Target, the bacterial UDP-4-amino-4,6-dideoxy-N-acetyl-beta-L-altrosamine N-acetyltransferase: MIFLRELTRSDLQNTLRWRQDPLLVENLGEPFRYINPETEAAWFEAYLQNRAQNVRLAICESETQTHIGNLNLTQIHAVHRSAEFSILIGEAEARGKNYGTLATRLGLKHAFEDLHLNRVYLQHREDNLAAHTLYLKTGFQVEGCLRQAYFKQGHYLNAVVMSILAEDYFRNSTSTC

Starting design, a 63-residue minibinder: GMILTEEDLRFLLERLRELRAEQRRGPSRRIAEDIDMAIRMIRQYFEQNGLSEAELQAAIAAA

The two are predicted to dock like this:
């Protein structure tokens, strides 16, 4: 199984390695960039100065305590009670085990039950059907489309915008039967 | 890490069944689009696992 904890400085050896994999970065919807340890450290130090608006979590395998991915709630808005969601399973051997689904459920629990958010939202590239399945399974609903928001291999792709509201989360978690 | 799992397939087949039931009660363009998307995701699972188009169509029909 897995658990979440706050990202620590020692986790950056893994986060840096994952950022150096162009396929992982492409699936996050960002262009690949070469990055050094100093840049990754500076990013982490900036996060520590802005924890009111961002939650950065390590996804860990319970048996081994191994850091296998990241889960983020970002752009936390104090008035609107909303946050943007992102997730990465960085270790190849950790993929295909439904860890993304389990981690997302834990992240949504934190967002709604601990942080008292009303809305969690995300976007993903329209051709990322596995991400779409993960988000549907965890209660996200499609709410929109961003036209030509991504560029891939000589053509543009739309972004699918999805969200889950607190009322959806609590309805699903309490079993409405 | 965009690998569809057997659990994902079970979820998608159940979702397809539910969407088809909703469409029979009240057809809409949105439901039809959701059905098409569910089938596309199921197809991706079959392609990832080397399963045939005939097997795909049988699974979709059984839902």
């Amino acid at each position: 199984m897995i658990f979440l904890r706050e990202l620590t400085r020692s986790d950056l050896q893994n986060t840096l390695r994952w950022r150096q994999d162009p396929l992982l970065v492409e699936n996050l919807g960002e262009p690949f960039r070469y990055i050094n340890p100093e840049t990754e450290a500076a990013w982490f130090e900036a996060y520590l100065q802005n924890r009111a608006q961002n939650v950065r979590l390590a996804i860990c395998e319970s048996e081994t305590q191994t850091h296998i991915g990241n889960l983020n709630l970002t752009q936390i808005h104090a008035v609107h009670r909303s946050a943007e969601f992102s997730i990465l399973i960085g270790e190849a051997e950790a993929r295909g085990k439904n860890y993304g689904t389990l981690a997302t459920r834990l992240g949504l629990k934190h967002a709604f039950e601990d942080l008292h958010l009303n809305r969690v939202y995300l976007q993903h590239r329209e051709d990322n059907l596995a991400a779409h399945t993960l988000y549907l399974k965890t209660g996200f609903q499609v709410e929109g489309c961003l036209r030509q928001a991504y560029f891939k291999q000589g053509h543009y792709l739309n972004a699918v915008v999805m969200s889950i509201l607190a009322e959806d989360y609590f309805r699903n978690s309490t079993s409405t039967c | 890490g965009m690998i569809l799992t057997e659990e994902d397939l079970r979820f998608l087949l159940e979702r397809l069944r539910e969407l088809r039931a909703e469409q029979r009660r009240g057809p809409s363009r949105r439901i039809a689009e959701d059905i098409d998307m569910a089938i596309r995701m199921i197809r991706q699972y079959f392609e990832q696992n080397g399963l045939s188009e005939a097997e795909l169509q049988a699974a979709i029909a059984a839902a």

The site includes a target helical stretch from L129 to K137, a loop from R95 to N98, and neighboring helix and strand residues. The binder meets it with an N-terminal loop and two helices. All structures and binding effects here come from computation, and none is measured at the bench.

Each variant carries one change to the binder and is compared with the template, the best design up to that point.

## Variant 1: E7K

The binder with E7K should bind the target less avidly than the template. E7, in the binder's first helix, hydrogen-bonds to target N98 and forms a salt bridge with target K137. With lysine, the model finds no reliable bound arrangement. A positive charge beside K137 plausibly turns attraction into repulsion, and lysine cannot accept a hydrogen bond as glutamate does.

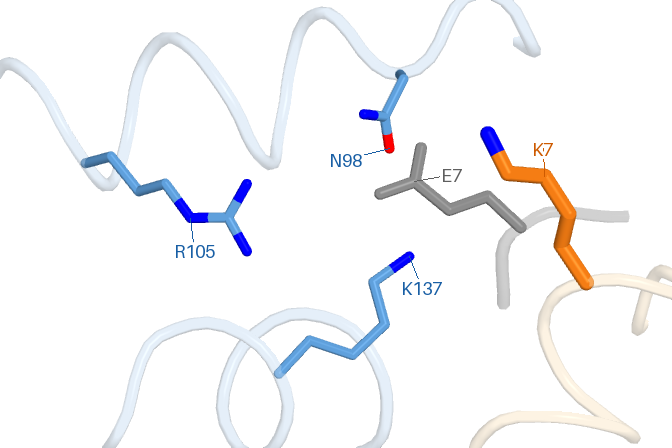
E7K near target N98, R105 and K137, with the old side chain in gray, the new one in orange and target residues in blue. These views use one predicted model apiece and draw its polar contacts as dashes; a bond that most other predictions lack is treated as absent in the text.

## Variant 2: M41F

The M41F variant's engagement with the target likely fades. M41, in the second helix, lies against target L129, H132 and T133, while the phenylalanine variant cannot be placed with confidence. Both side chains are hydrophobic, so shape is the likelier problem: a rigid ring may not fit where flexible methionine does.

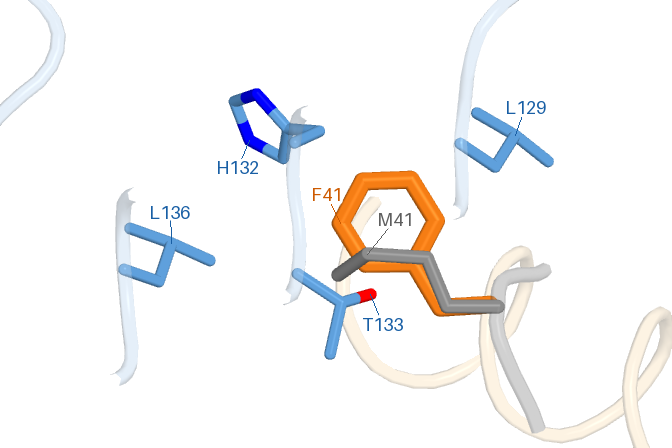
M41F beside target L129, H132, T133 and L136.

## Variant 3: F11Q

As for F11Q, the binder is predicted to end up binding worse. The F11 ring extends from the first helix onto target L136 and K137. Glutamine leaves the binding mode uncertain. A polar amide is probably a poor cover for a leucine and the hydrocarbon stem of a lysine.

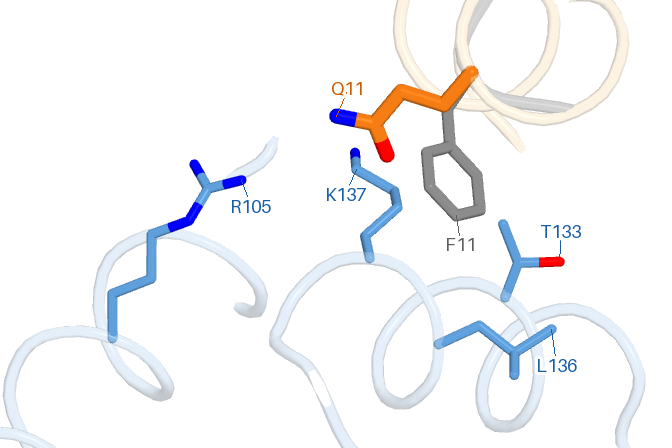
F11Q, with the variant laid onto the earlier design's pose, near target R105, T133, L136 and K137.

## Variant 4: E7L

With E7L, the binder should hold the target less tightly than the template does. Leucine can make neither the hydrogen bond to target N98 nor the salt bridge to K137, and no dependable complex emerges. Since a neutral residue also costs predicted binding, repulsion alone is unlikely to explain E7K. The acidic group itself seems useful.

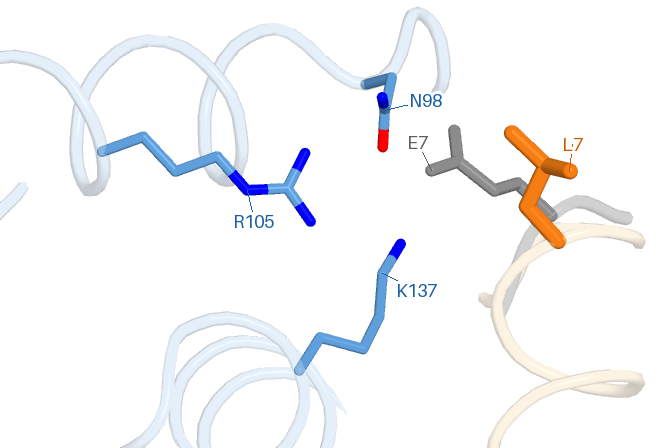
E7L beside target N98, R105 and K137.

## Variant 5: L4K

Engagement with the target likely weakens under L4K. L4, in the N-terminal loop, rests on target A130 and T133, and the lysine variant has no well-defined placement. These small, uncharged target residues offer nothing to offset a positive charge, which probably makes a nonpolar side chain the better partner.

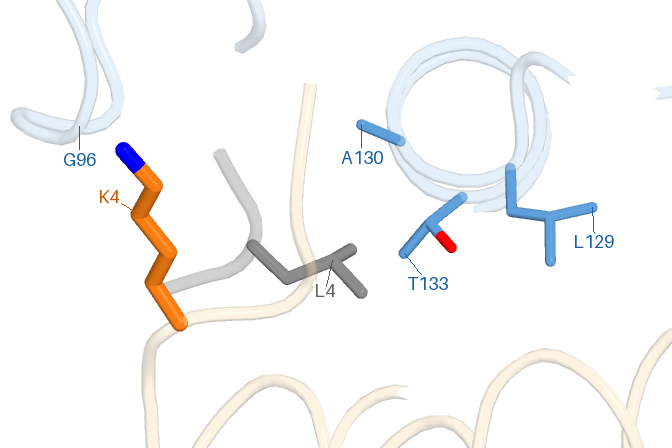
L4K near target G96, L129, A130 and T133.

## Variant 6: L12F

As for L12F, the modelled binder ends up binding worse. L12 reaches from the first helix to target T133. Phenylalanine keeps the hydrophobic character, yet the model cannot settle on a complex. The larger ring may crowd the target helix, though there are no new contacts to confirm this.

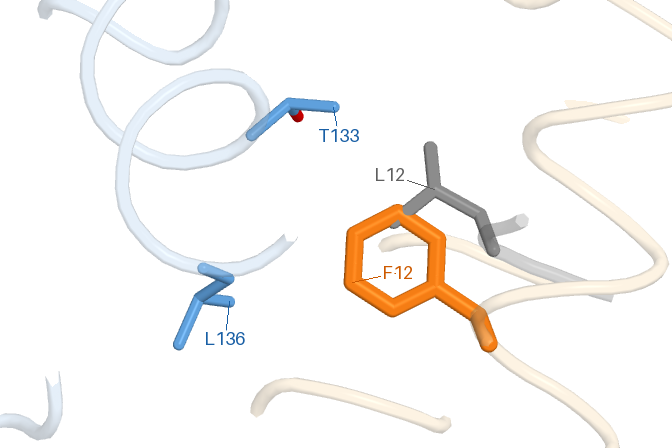
L12F next to target T133 and L136.

## Variant 7: F11L

The binder with F11L should bind less avidly than the template. In place of the ring's contacts with target L136 and K137, leucine yields no trustworthy docking. Taken with F11Q, this suggests that hydrophobicity is not enough at binder position 11, and that the reach or flat face of the ring matters.

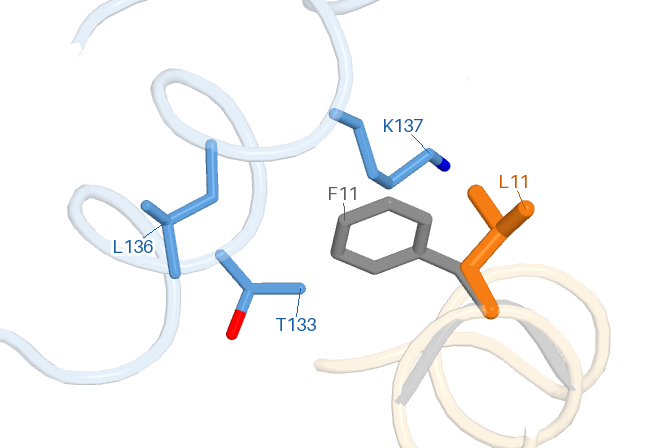
F11L, with the variant laid onto the earlier design's pose, near target T133, L136 and K137.

## Variant 8: M2L

The M2L variant's engagement with the target likely intensifies. In the N-terminal loop, M2 touches target A130 and A131. Leucine keeps A131 and trades A130 for L134, while binder I3 gains contact with target G96. The branched side chain may nest better against this nonpolar patch and help seat the loop. M2L joins the template.

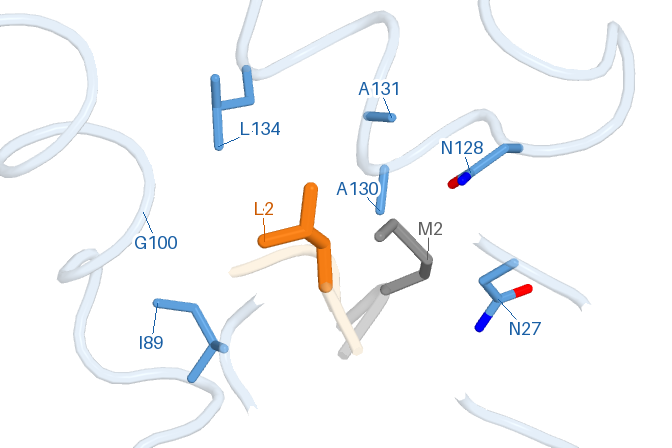
M2L among target N27, I89, G100, N128, A130, A131 and L134.

## Variant 9: R15Q

As for R15Q, predicted binding ends up far worse. R15, in the first helix, leans on target L136, and with glutamine the complex is no longer convincingly modelled. Arginine's long stem may cover the leucine in a way that glutamine cannot, but this modest contact does not fully explain so large a loss.

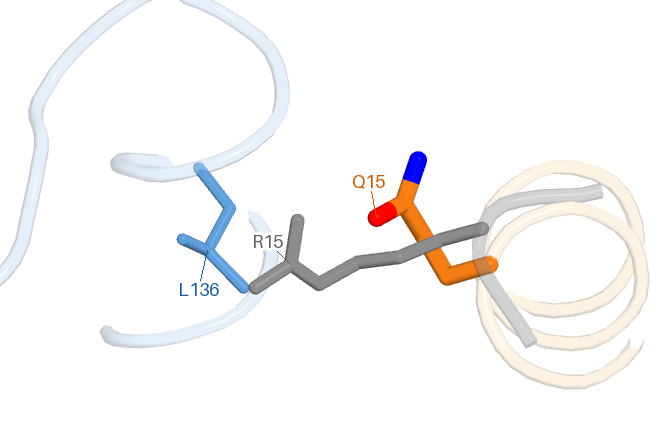
R15Q beside target L136.

## Variant 10: L4I

The binder with L4I should bind more avidly than the template. The loop's leucine touches target A130 and T133, whereas isoleucine touches L129 and A130. The change keeps the nonpolar character that L4K removes, and moving the branch toward the backbone apparently brings it against a more hydrophobic partner. The template now carries M2L+L4I.

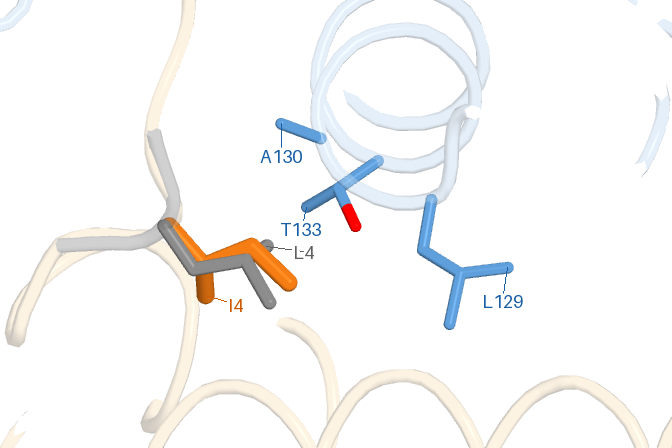
L4I against target L129, A130 and T133.

## Variant 11: E7D

The E7D variant's engagement likely remains steady. The shorter aspartate keeps the hydrogen bond to target N98 and lies against that residue, but loses the salt bridge and packing with K137. Alongside E7K and E7L, this suggests that an acidic group able to reach N98 matters more than this particular salt bridge. The template keeps E7.

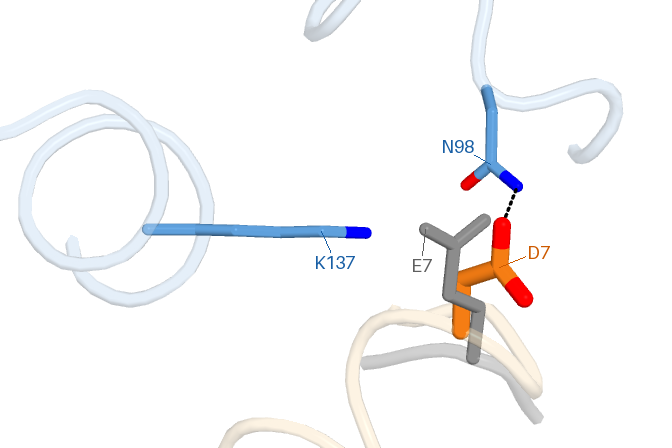
E7D near target N98 and K137.

## Variant 12: Q44E

As for Q44E, the binder is expected to bind about as well as before. Glutamine and glutamate both reach from the second helix to target L129, so the contact probably depends on their shared shape more than on charge. A backbone hydrogen bond from binder G1 to target R95 disappears without evident cost. Q44 stays.

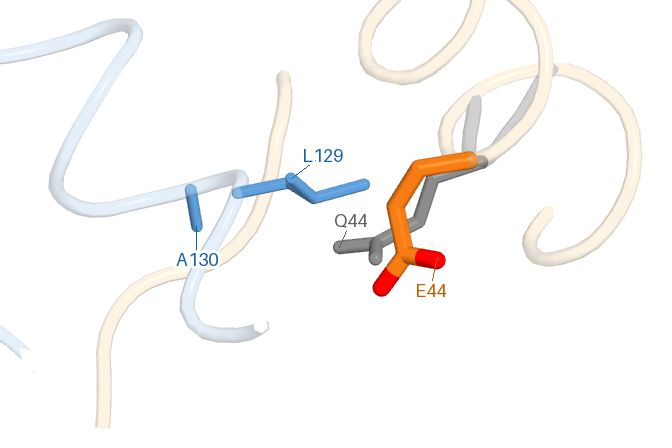
Q44E beside target L129 and A130.

## Variant 13: L2Q

The binder with L2Q should bind less avidly than the template. In the current model, L2 covers target A130, A131 and L134. Glutamine gives these up for a hydrogen bond to target N27. Binder G1 also loses its backbone bond to target R95, and binder R40 its contact with target L129. The new polar bond apparently cannot repay the lost nonpolar packing.

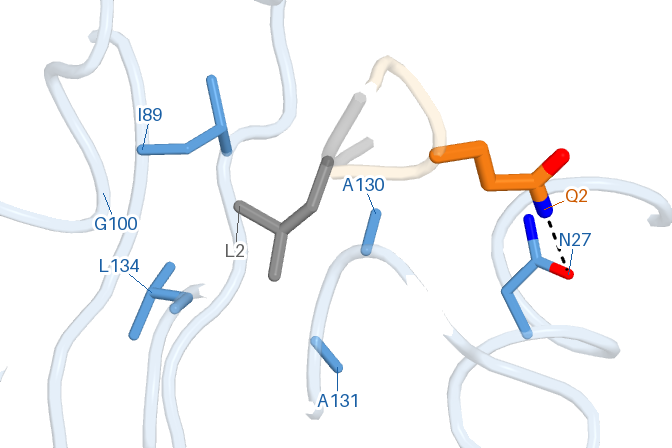
L2Q among target N27, I89, G100, A130, A131 and L134.

## Variant 14: G1M

Engagement with the target likely strengthens under G1M. Glycine, at the tip of the N-terminal loop, offers only a backbone hydrogen bond to target R95. Methionine instead nestles against target L23, L24 and R95, and its backbone hydrogen-bonds to that of I89, in a target strand. Covering this hydrophobic surface plausibly anchors the end of the chain. The template becomes G1M+M2L+L4I.

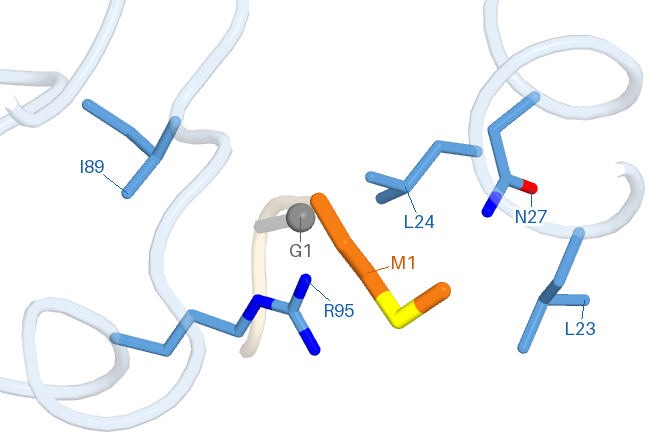
G1M among target L23, L24, N27, I89 and R95.

## Variant 15: E47D

As for E47D, the modelled binder ends up binding about as well as before. Neither residue at this position in the second helix makes lasting contact with the target. Shortening a side chain away from the interface while keeping its charge would be expected to matter little. The template retains E47.

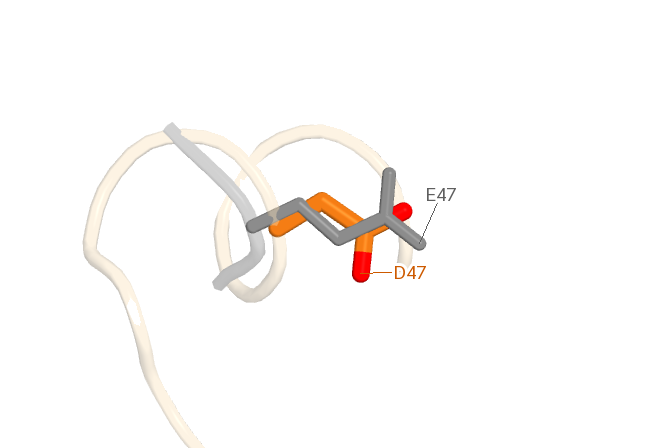
E47D, with no target residue close enough to be drawn.

## Variant 16: M41A

The binder with M41A should bind more avidly than the template. Methionine presses on target L129, H132 and T133, while alanine only grazes L129 and T133. Elsewhere, binder F11 gains target T133 and binder M37 gains target L129, although binder E7 stops packing against target K137. Read with M41F, this suggests a tight spot where less bulk lets neighboring side chains settle onto the target. M41A is carried forward.

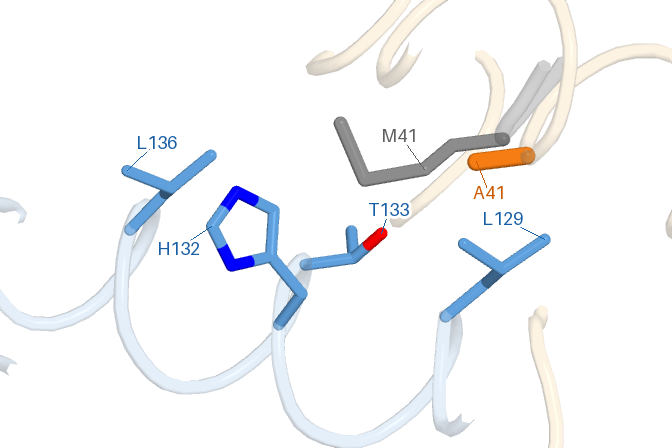
M41A facing target L129, H132, T133 and L136.

## Variant 17: I4K

The I4K variant's engagement with the target likely fades sharply. I4 sits on target L129 and A130, but lysine finds no stable contact. The rest of the loop suffers too: binder M1 picks up target A130 but loses R95 and the backbone bond to I89, and binder L2 loses target A131. As with L4K, a charge seems unwelcome here, and the nonpolar residue probably helps position the whole loop. I4 stays.

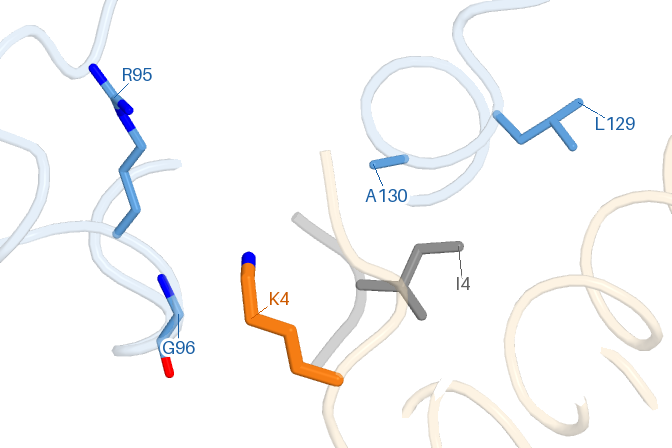
I4K near target R95, G96, L129 and A130.

## The resulting design

The best design overall combines G1M+M2L+L4I+M41A: MLIITEEDLRFLLERLRELRAEQRRGPSRRIAEDIDMAIRAIRQYFEQNGLSEAELQAAIAAA

It is predicted to bind far better than the starting design, and its interface is modelled with confidence.

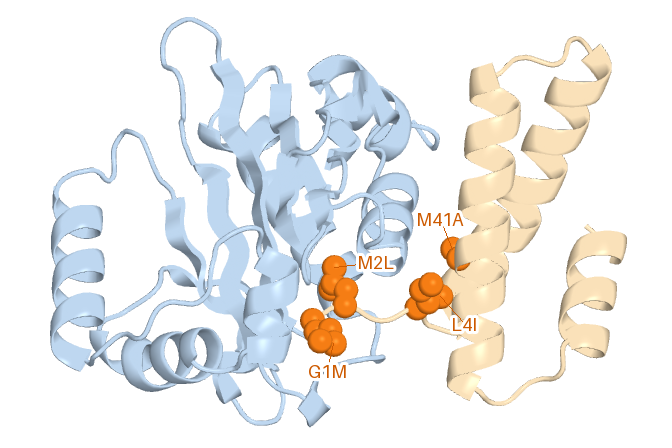
The whole final complex, with the target in pale blue, the binder in pale orange and the side chains that differ from the start as orange spheres.

## What this target wants

The predictions favor a hydrophobic N-terminal loop on the binder: M1 on target L23, L24 and R95, L2 on target A131 and L134, and I4 on target L129 and A130. Binder I3 and T5 also meet the target loop around G96, with T5 hydrogen-bonding to target N98, though neither is varied here.

In the first helix, they favor an acid at position 7, either glutamate or aspartate, that can hydrogen-bond to target N98. Binder D8, also untested, forms a salt bridge with target K137. The preferred side chains along the target helix are the aromatic F11 over T133, L136 and K137, the aliphatic L12 on T133, and the long R15 on L136.

In the second helix, they favor a small residue at position 41, which appears to leave room for binder F11 and M37 to pack. Position 44 accepts glutamine or glutamate, and position 47, off the interface, accepts either acid.

The changes to avoid, on these predictions, are lysine at binder position 4, glutamine at 2, lysine or leucine at 7, glutamine or leucine at 11, and phenylalanine at 12 or 41. The largest computed losses come from I4K and R15Q.